Interviewer: The target is an anti-sigma factor antagonist from Kitasatospora.

Target sequence: MIVCTGELDVHTAPHLDRQLGWALAIRPAPAILLVDLQEVSFMDSTGLNSLLTARREADRHGVLLALAHPGPQVTRLLELTGTAALFPLSPRPPRPQHPD

Starting minibinder: MEIRLRFETIEQAVSYVRAVARRVVEEGGDLEDFELTLIAEDGRIFHFPLREAEERIARLMRRYPRAFLSFRRRPRPR

Predicted structure:
Amino acid sequence: MIVCTGELDVHTAPHLDRQLGWALAIRPAPAILLVDLQEVSFMDSTGLNSLLTARREADRHGVLLALAHPGPQVTRLLELTGTAALFPLSPRPPRPQHPD
Amino acid sequence: MEIRLRFETIEQAVSYVRAVARRVVEEGGDLEDFELTLIAEDGRIFHFPLREAEERIARLMRRYPRAFLSFRRRPRPR
């Protein structure tokens, strides 16, 4: 699981690209690469392109790239661009904010 | 922007660390310029250089199987 915090834009996308690439080099390959977006406050088209590129690479390796908990701004971007259907959404519960 | 990673198995975590170290060397980098941070669920934090990371991760994740890893480049003042 990869947890991103902050903004996904032209300034941060290269860091995300690098981390996703290293995660896809894991052996044995995971069935699912989960990207948790709950703490991502903003994503632009550059950030979205990084996720799309990673999805294609994951698919080439037999890995499903899934998103978890995109916030309202990210969700709207995915809908406006027509790309939401390309990313499975994880049914996993949100990370606990108040662990018991 | 911060990125943290959690792995389902120790084997996957070790494989990730190997992939990072291999890529740093292939790009002409120095393993001493990079560090990993292990963040345990109880809030404990462990820092170690990338060169030591494989052995450290294998040991620490037996105690903290749900820990997050964070990778960063650290500048070394001279």
């Amino acid at each position: 699981m990869i947890v991103c915090t902050g903004e996904l834009d032209v300034h941060t996308a290269p860091h995300l690209d690098r981390q996703l690439g290293w995660a896809l080099a894991i052996r044995p390959a995971p069935a699912i690469l989960l990207v948790d977006l709950q703490e991502v406050s903003f994503m632009d088209s550059t950030g979205l392109n990084s996720l799309l590129t990673a999805r294609r690479e994951a698919d080439r390796h037999g890995v499903l790239l899934a998103l978890a908990h995109p916030g309202p701004q990210v969700t709207r971007l995915l809908e406006l661009t027509g790309t939401a259907a390309l990313f499975p959404l994880s049914p996993r519960p949100p990370r606990p904010q108040h662990p018991d | 922007m911060e990125i943290r990673l959690r792995f389902e198995t120790i084997e996957q975590a070790v494989s990730y660390v190997r992939a990072v170290a291999r890529r740093v060397v292939e790009e002409g980098g120095d393993l001493e310029d990079f560090e990993l941070t292990l963040i345990a669920e109880d809030g404990r934090i462990f820092h170690f250089p990338l060169r030591e990371a494989e052995e450290r991760i294998a040991r620490l994740m037996r105690r903290y199987p749900r820990a997050f890893l964070s990778f960063r480049r650290r500048p070394r003042p001279r």

The structures and binding effects discussed here may be plausible, but all are computed rather than measured.

The first mutant makes the edits V20W, in the binder's first helix, and F71L, in its fourth strand. Both original residues rest against target W22. Does the pair make the binder stick better?

Designer: No, predicted binding is worse, and the binder has no reliable placement on the target. Tryptophan may crowd W22, or leucine may cover it less well, but the effects can't be separated.

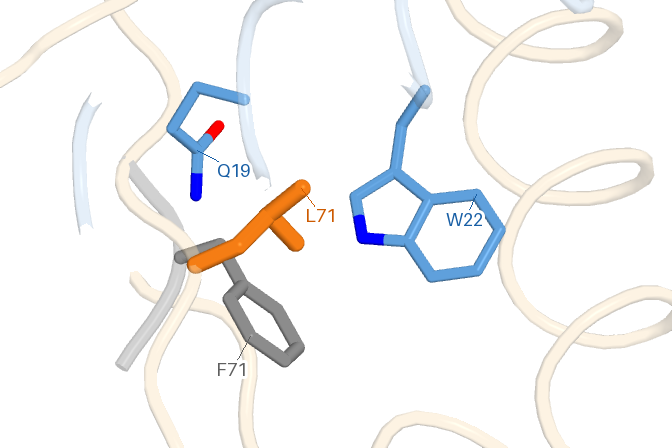
Binder edit F71L near target Q19 and W22, with the old side chain gray, the new one orange and target residues blue. The close-ups each come from a single predicted structure, whose polar contacts are dashed; the text goes by what most predictions agree on, which may be fewer bonds.

Interviewer: In the binder's first strand, E2 makes a backbone hydrogen bond with target T5, and I3 touches target H15, L16 and Q19. F68, in the fourth strand, covers target M1 and V3. Do E2H, I3V and F68L improve the fit?

Designer: No, modelled binding worsens, and the complex is too uncertain to read contacts from. Shrinking two hydrophobic side chains may leave the paired strands less well supported.

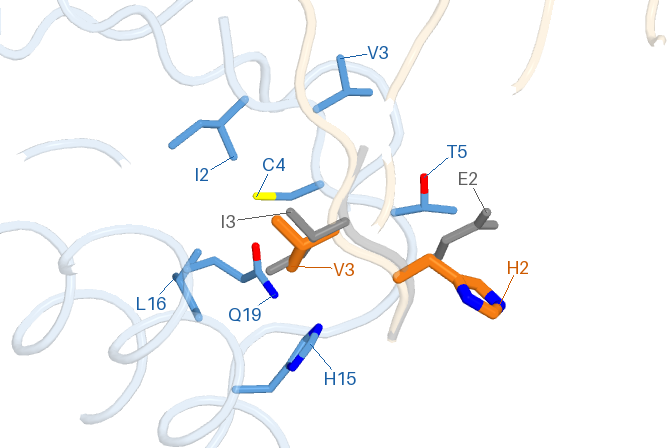
Binder edits I3V and E2H with target T5, H15, L16 and Q19.

Interviewer: Binder A19, in the first helix, only grazes target W22 and A25. Does A19V leave binding intact?

Designer: Yes, and it greatly improves predicted binding. Valine sits against both residues, and binder Q12 gains packing and a hydrogen bond to the backbone at target P28. The added methyl groups probably fill a hydrophobic gap between the helices. This becomes the working design.

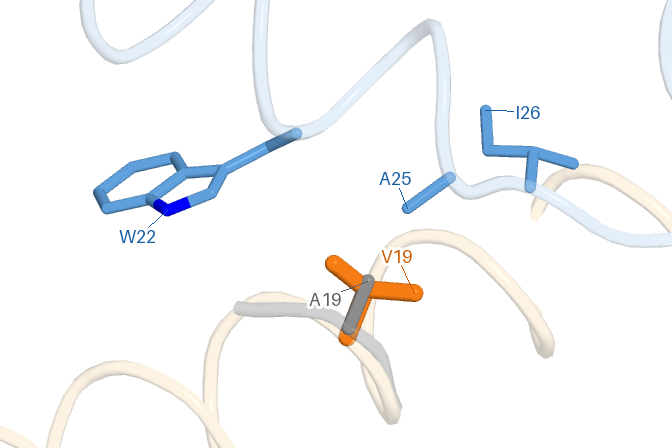
Binder edit A19V beside target W22, A25 and I26.

Interviewer: Next door, binder V20 leans on target W22. Does the V20M mutant match, exceed or fall short of the working design?

Designer: It falls short in the prediction. Methionine still touches W22, while binder S15 and Y16 pick up target R27 and A23 respectively. Those contacts don't explain the loss, though a long, flexible side chain may be awkward to fit here.

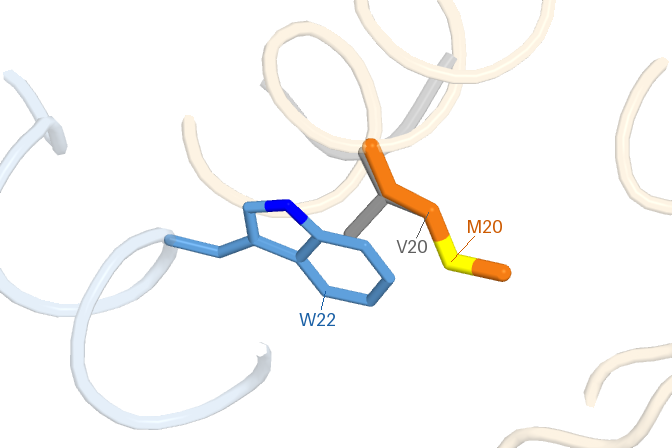
Binder edit V20M beside target W22.

Interviewer: V20A shortens that same contact with target W22. It comes with I57V, at a position in the binder's second helix with no lasting target contact. Do they reduce the binder's hold?

Designer: No, the predicted hold becomes firmer, and both edits join the working design. Alanine still reaches W22, although binder Y16 leaves target I26. A smaller residue may let the helix settle more comfortably, but I57V could also contribute through the binder's fold.

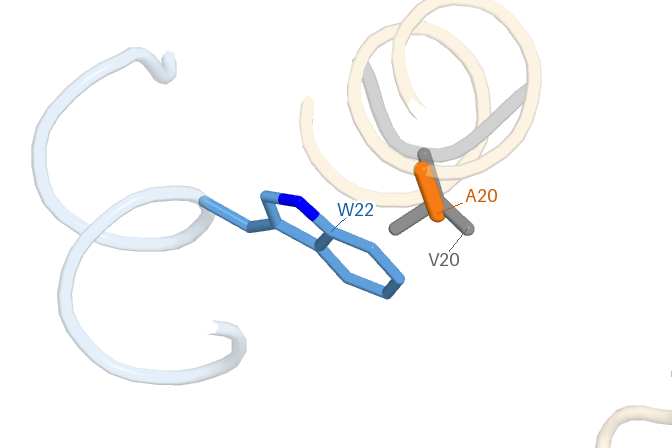
Binder edit V20A beside target W22.

Interviewer: Binder L5, in the first strand, touches target I2. In the first helix, S15 touches target I26 and hydrogen-bonds to the backbone of target R27, while A20 meets target W22. Do L5H, S15A and A20I make it stick better?

Designer: No, computed binding is far worse. Histidine and isoleucine keep their partners, but A15 loses the hydrogen bond and hardly reaches the target. Binder E11 also leaves target P28, and binder Q12 loses its bond to P28 and its contact with target I26. A loosened grip on that loop is a plausible cause, though no single edit can be blamed.

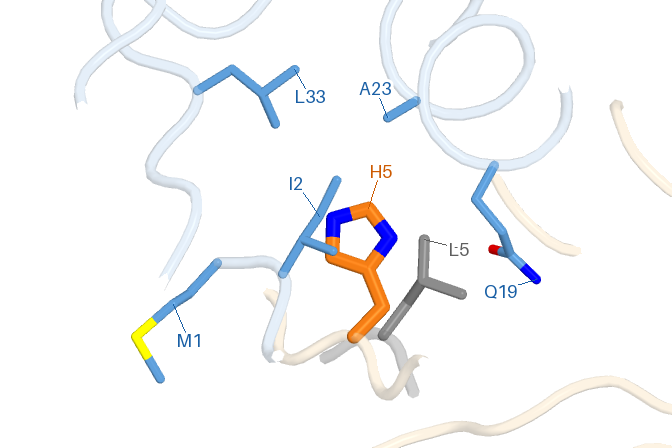
Binder edit L5H among target M1, I2, Q19, A23 and L33.

Interviewer: Do L5P, F68L and F71L improve complementarity? Binder L5 lies against target I2, F68 against target M1 and V3, and F71 against target W22.

Designer: No, predicted binding worsens sharply, and no dependable arrangement emerges. Proline lacks a backbone NH and suits strands poorly, so it may disrupt the pairing, but two aromatic rings disappear at the same time.

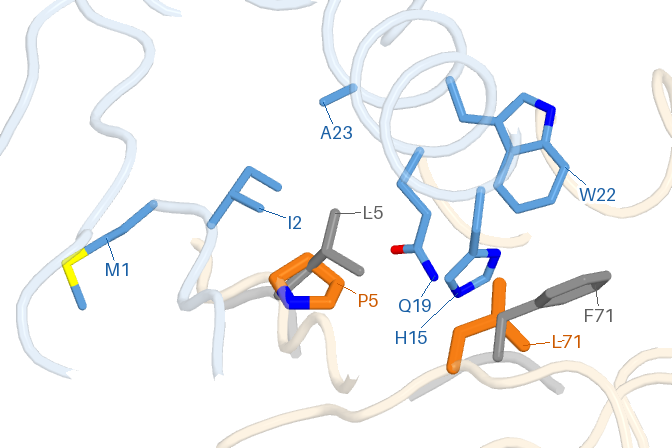
Binder edits F71L and L5P near target M1, I2, Q19 and W22.

Interviewer: Does I3V alone leave binding intact? That binder isoleucine touches H15, L16 and Q19 on the target helix.

Designer: No, it impairs modelled binding. Valine keeps L16 and Q19 but loses H15. Binder M1 gains target C4, and binder Y16 gains target A23 and I26, without making up the difference. Isoleucine's extra carbon seems to provide useful reach.

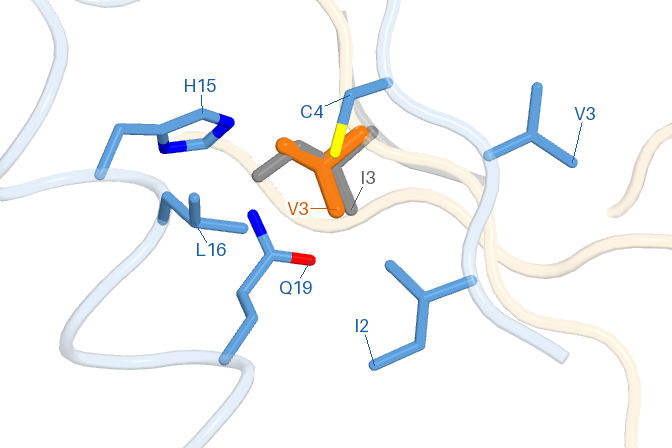
Binder edit I3V with target C4, H15, L16 and Q19.

Interviewer: Binder L5 touches target I2. Binder Q12, in the first helix, touches target I26 and P28 and hydrogen-bonds to the P28 backbone. How does a mutant with L5I and Q12E compare with the working design?

Designer: Its predicted binding falls far short. Isoleucine keeps target I2, but glutamate retains only target I26. Glutamine's amide can donate a hydrogen bond to a backbone carbonyl, whereas charged glutamate cannot. That is a likely cause, though L5I may share the responsibility.

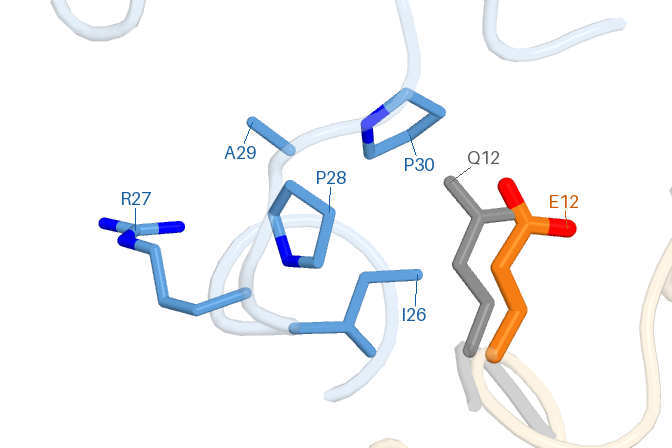
Binder edit Q12E beside the target loop from I26 to P30.

Interviewer: Binder R6, in the first strand, pairs with target M1 backbone to backbone. Does R6F reduce the hold?

Designer: Yes, the computed hold is much reduced. Phenylalanine keeps the bond and adds packing against M1, and binder Y16 gains target A23 and I26. However, binder F68 slips off target V3, and binder Q12 stops packing against target P28. The ring may shift how the binder sits.

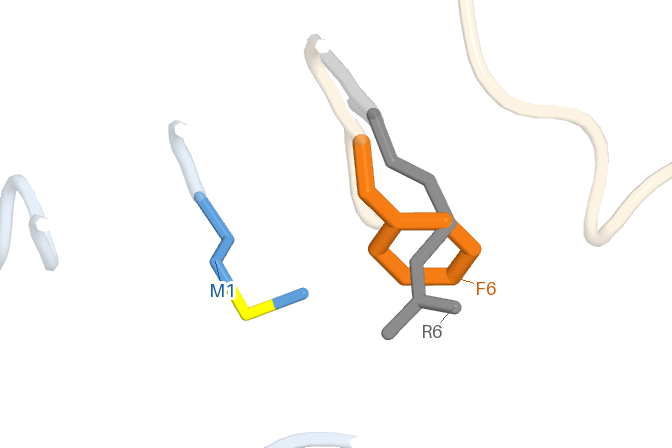
Binder edit R6F beside target M1.

Interviewer: R6V puts a smaller side chain at that same backbone link to target M1. Does it make the binder stick better?

Designer: No, binding is predicted to be far worse. Valine keeps the bond and touches M1, while binder Y16 gains target A23 and I26, and binder V24 gains target W22. But binder F7 loses target I26, and binder Q12 lets go of target P28 entirely. Both hydrophobic replacements seem to disturb contact with the target loop.

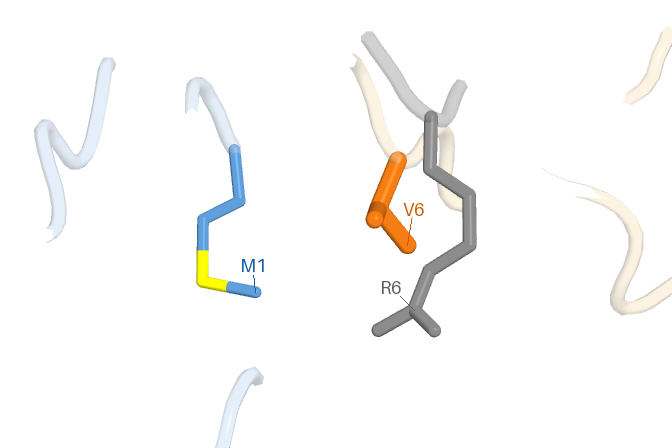
Binder edit R6V beside target M1.

Interviewer: Binder E2 pairs with the backbone of target T5, R23 in the first helix lies on target W22, and T37 in the second strand has no consistent target contact. Do E2R, R23S and T37V improve the fit?

Designer: Yes, predicted binding improves, and all three enter the working design. R2 keeps the backbone bond and also packs against T5, S23 both touches and hydrogen-bonds to W22, and V37 still has no regular partner. Salt bridges form from binder R4 to target E39 and from binder E27 to target R18. Removing nearby charges may free R4 and E27 to pair across the interface, but the credit belongs to the set.

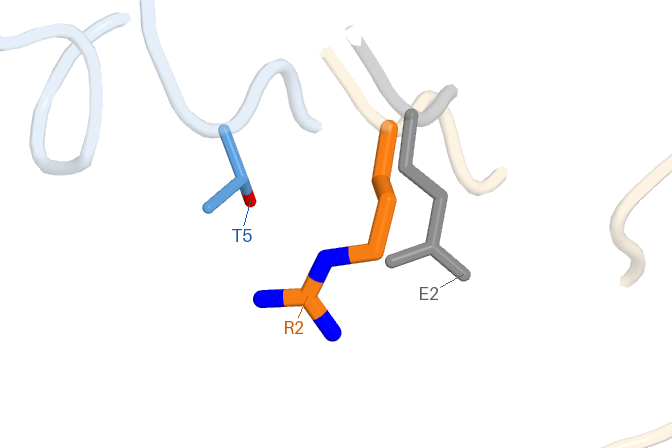
Binder edit E2R beside target T5.

Interviewer: Binder V19 nestles against target W22 and A25. Does V19I leave binding intact?

Designer: Yes, it is essentially untouched in the prediction. Isoleucine keeps both contacts and also reaches target I26. Valine apparently fills the useful space already, and it stays in the working design.

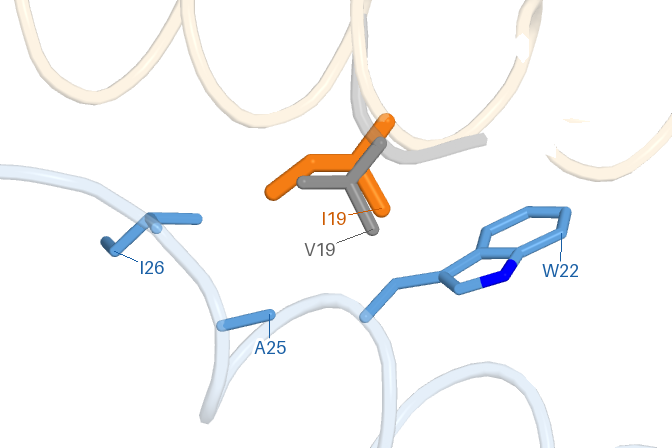
Binder edit V19I beside target W22, A25 and I26.

Interviewer: Binder R6 still makes its backbone bond with target M1. With R6F on the current working design, is binding matched, exceeded or diminished?

Designer: Modelled binding is diminished. The ring again lies against M1 with the bond preserved, but binder R2 stops packing against target T5, binder F68 loses target V3, and binder R4 loses its salt bridge to target E39. The local gain seems to come at the expense of contacts along the strand.

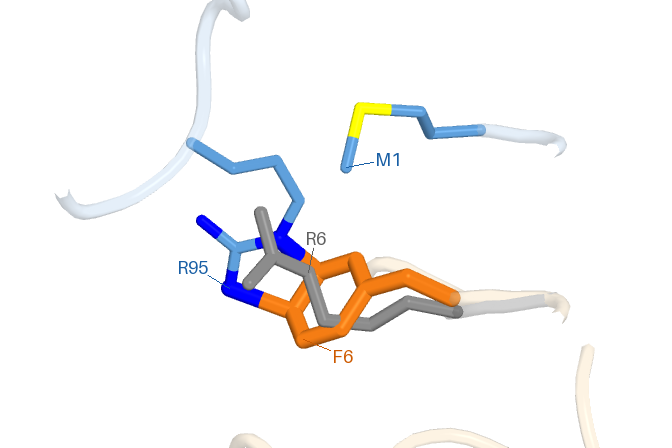
Binder edit R6F with target M1 and R95.

Interviewer: Binder Q12 holds target I26 and P28, including the hydrogen bond to the backbone, and binder V19 meets target W22 and A25. Do Q12Y and V19A weaken the hold?

Designer: Yes, the expected hold is reduced. Tyrosine touches target I26 and P30 but gives up P28, and alanine keeps only W22. Binder Y16 gains target I26, while binder R2 loses its packing against target T5. Either edit could account for the decline.

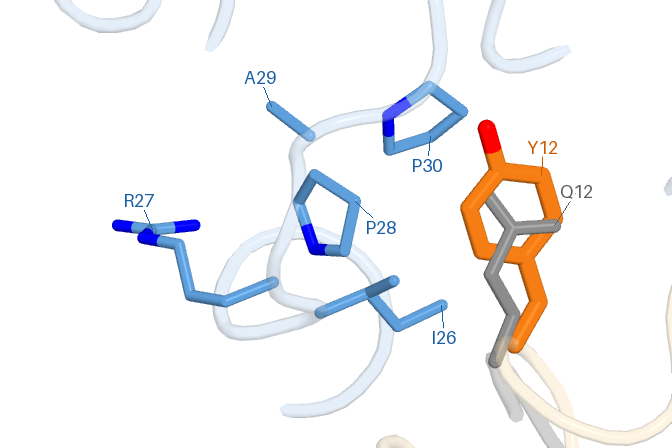
Binder edit Q12Y beside the target loop from I26 to P30.

Interviewer: What about V19A alone, trimming the valine that touches target W22 and A25? Does the binder stick better?

Designer: No, predicted binding is worse. Alanine loses A25, and the salt bridge from binder E27 to target R18 disappears. With valine and isoleucine faring alike, this suggests that position 19 needs enough hydrophobic bulk to span W22 and A25.

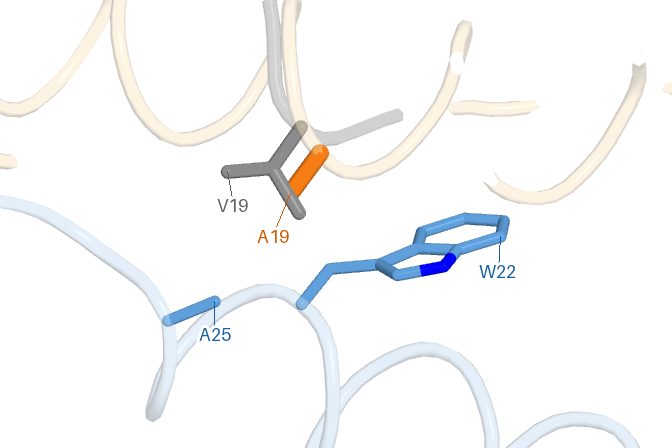
Binder edit V19A beside target W22 and A25.

Interviewer: Binder R2 both pairs with and leans on target T5, and binder F71 rests on target W22. Do R2N and F71N improve complementarity?

Designer: No, computed binding worsens. N2 keeps only the backbone bond, while N71 still touches W22 and adds a hydrogen bond to target Q19. Binder S15 gains packing against target R27, but binder R6 comes close to target R92, another positive charge. That repulsion, or the smaller side chains' poorer coverage, may outweigh the gains.

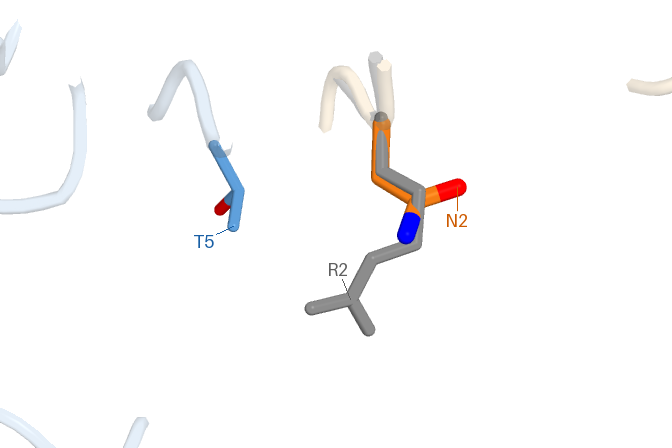
Binder edit R2N beside target T5.

Interviewer: Binder R4, in the first strand, has a backbone bond with target V3 and a salt bridge with target E39. Binder A20 touches target W22, and E41 sits in a binder loop without sustained target contact. Do R4S, A20G and E41D leave binding intact?

Designer: No, they impair predicted binding. Serine keeps the backbone bond but loses the salt bridge, glycine scarcely reaches W22, and D41 finds no lasting partner. Either loss could matter, as could glycine's tendency to destabilize helices.

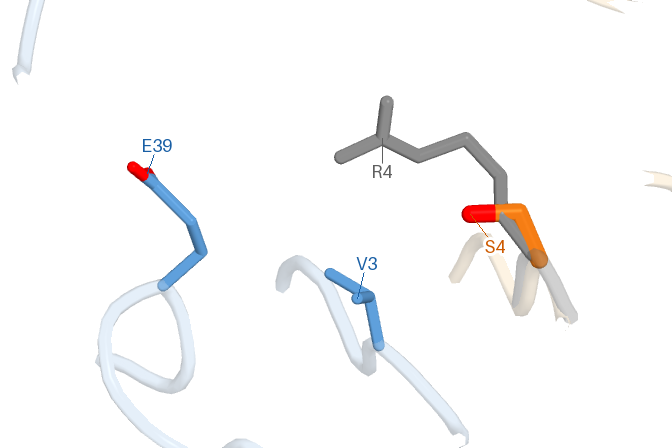
Binder edit R4S with target V3 and E39.

Interviewer: Which design comes out best overall?

Designer: The working design carrying E2R, A19V, V20A, R23S, T37V and I57V. It is predicted to bind far better than the starting design, and its interface is modelled with confidence.

Final sequence: MRIRLRFETIEQAVSYVRVAARSVVEEGGDLEDFELVLIAEDGRIFHFPLREAEERVARLMRRYPRAFLSFRRRPRPR

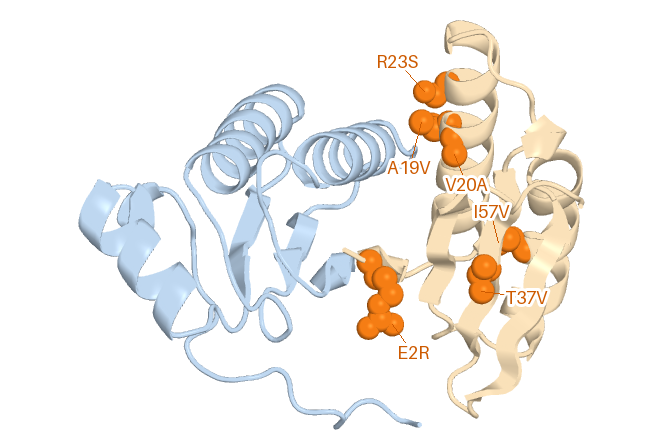
The whole final complex, with the target pale blue, the binder pale orange and side chains that differ from the start as orange spheres.

Interviewer: So what does this target want from a binder?

Designer: The predictions favor a strand whose positions 2, 4 and 6 pair with the backbone of target T5, V3 and M1. The best design has arginine at all three, though only position 6 is varied alone, and there phenylalanine and valine both do worse. Isoleucine at binder position 3 reaches the target helix better than valine. Binder L5, F68 and F71 supply hydrophobic contacts worth keeping, although the evidence comes only from combined edits.

Around target W22 and A25, the clearest preference is for valine or isoleucine at binder position 19. Beside it, the predictions lean toward alanine at 20 and, as part of a group, serine at 23, with binder E27 pairing with target R18. At the target loop, they favor side chains that can donate hydrogen bonds to the backbone, as binder Q12 and S15 can.

They argue against bulk at binder position 20 and against shrinking 3 or 19. Less directly, they discourage glycine at 20, proline in the pairing strand and removal of the hydrogen bonds to the loop. An added contact is no guarantee of better predicted binding, especially when established contacts are lost elsewhere.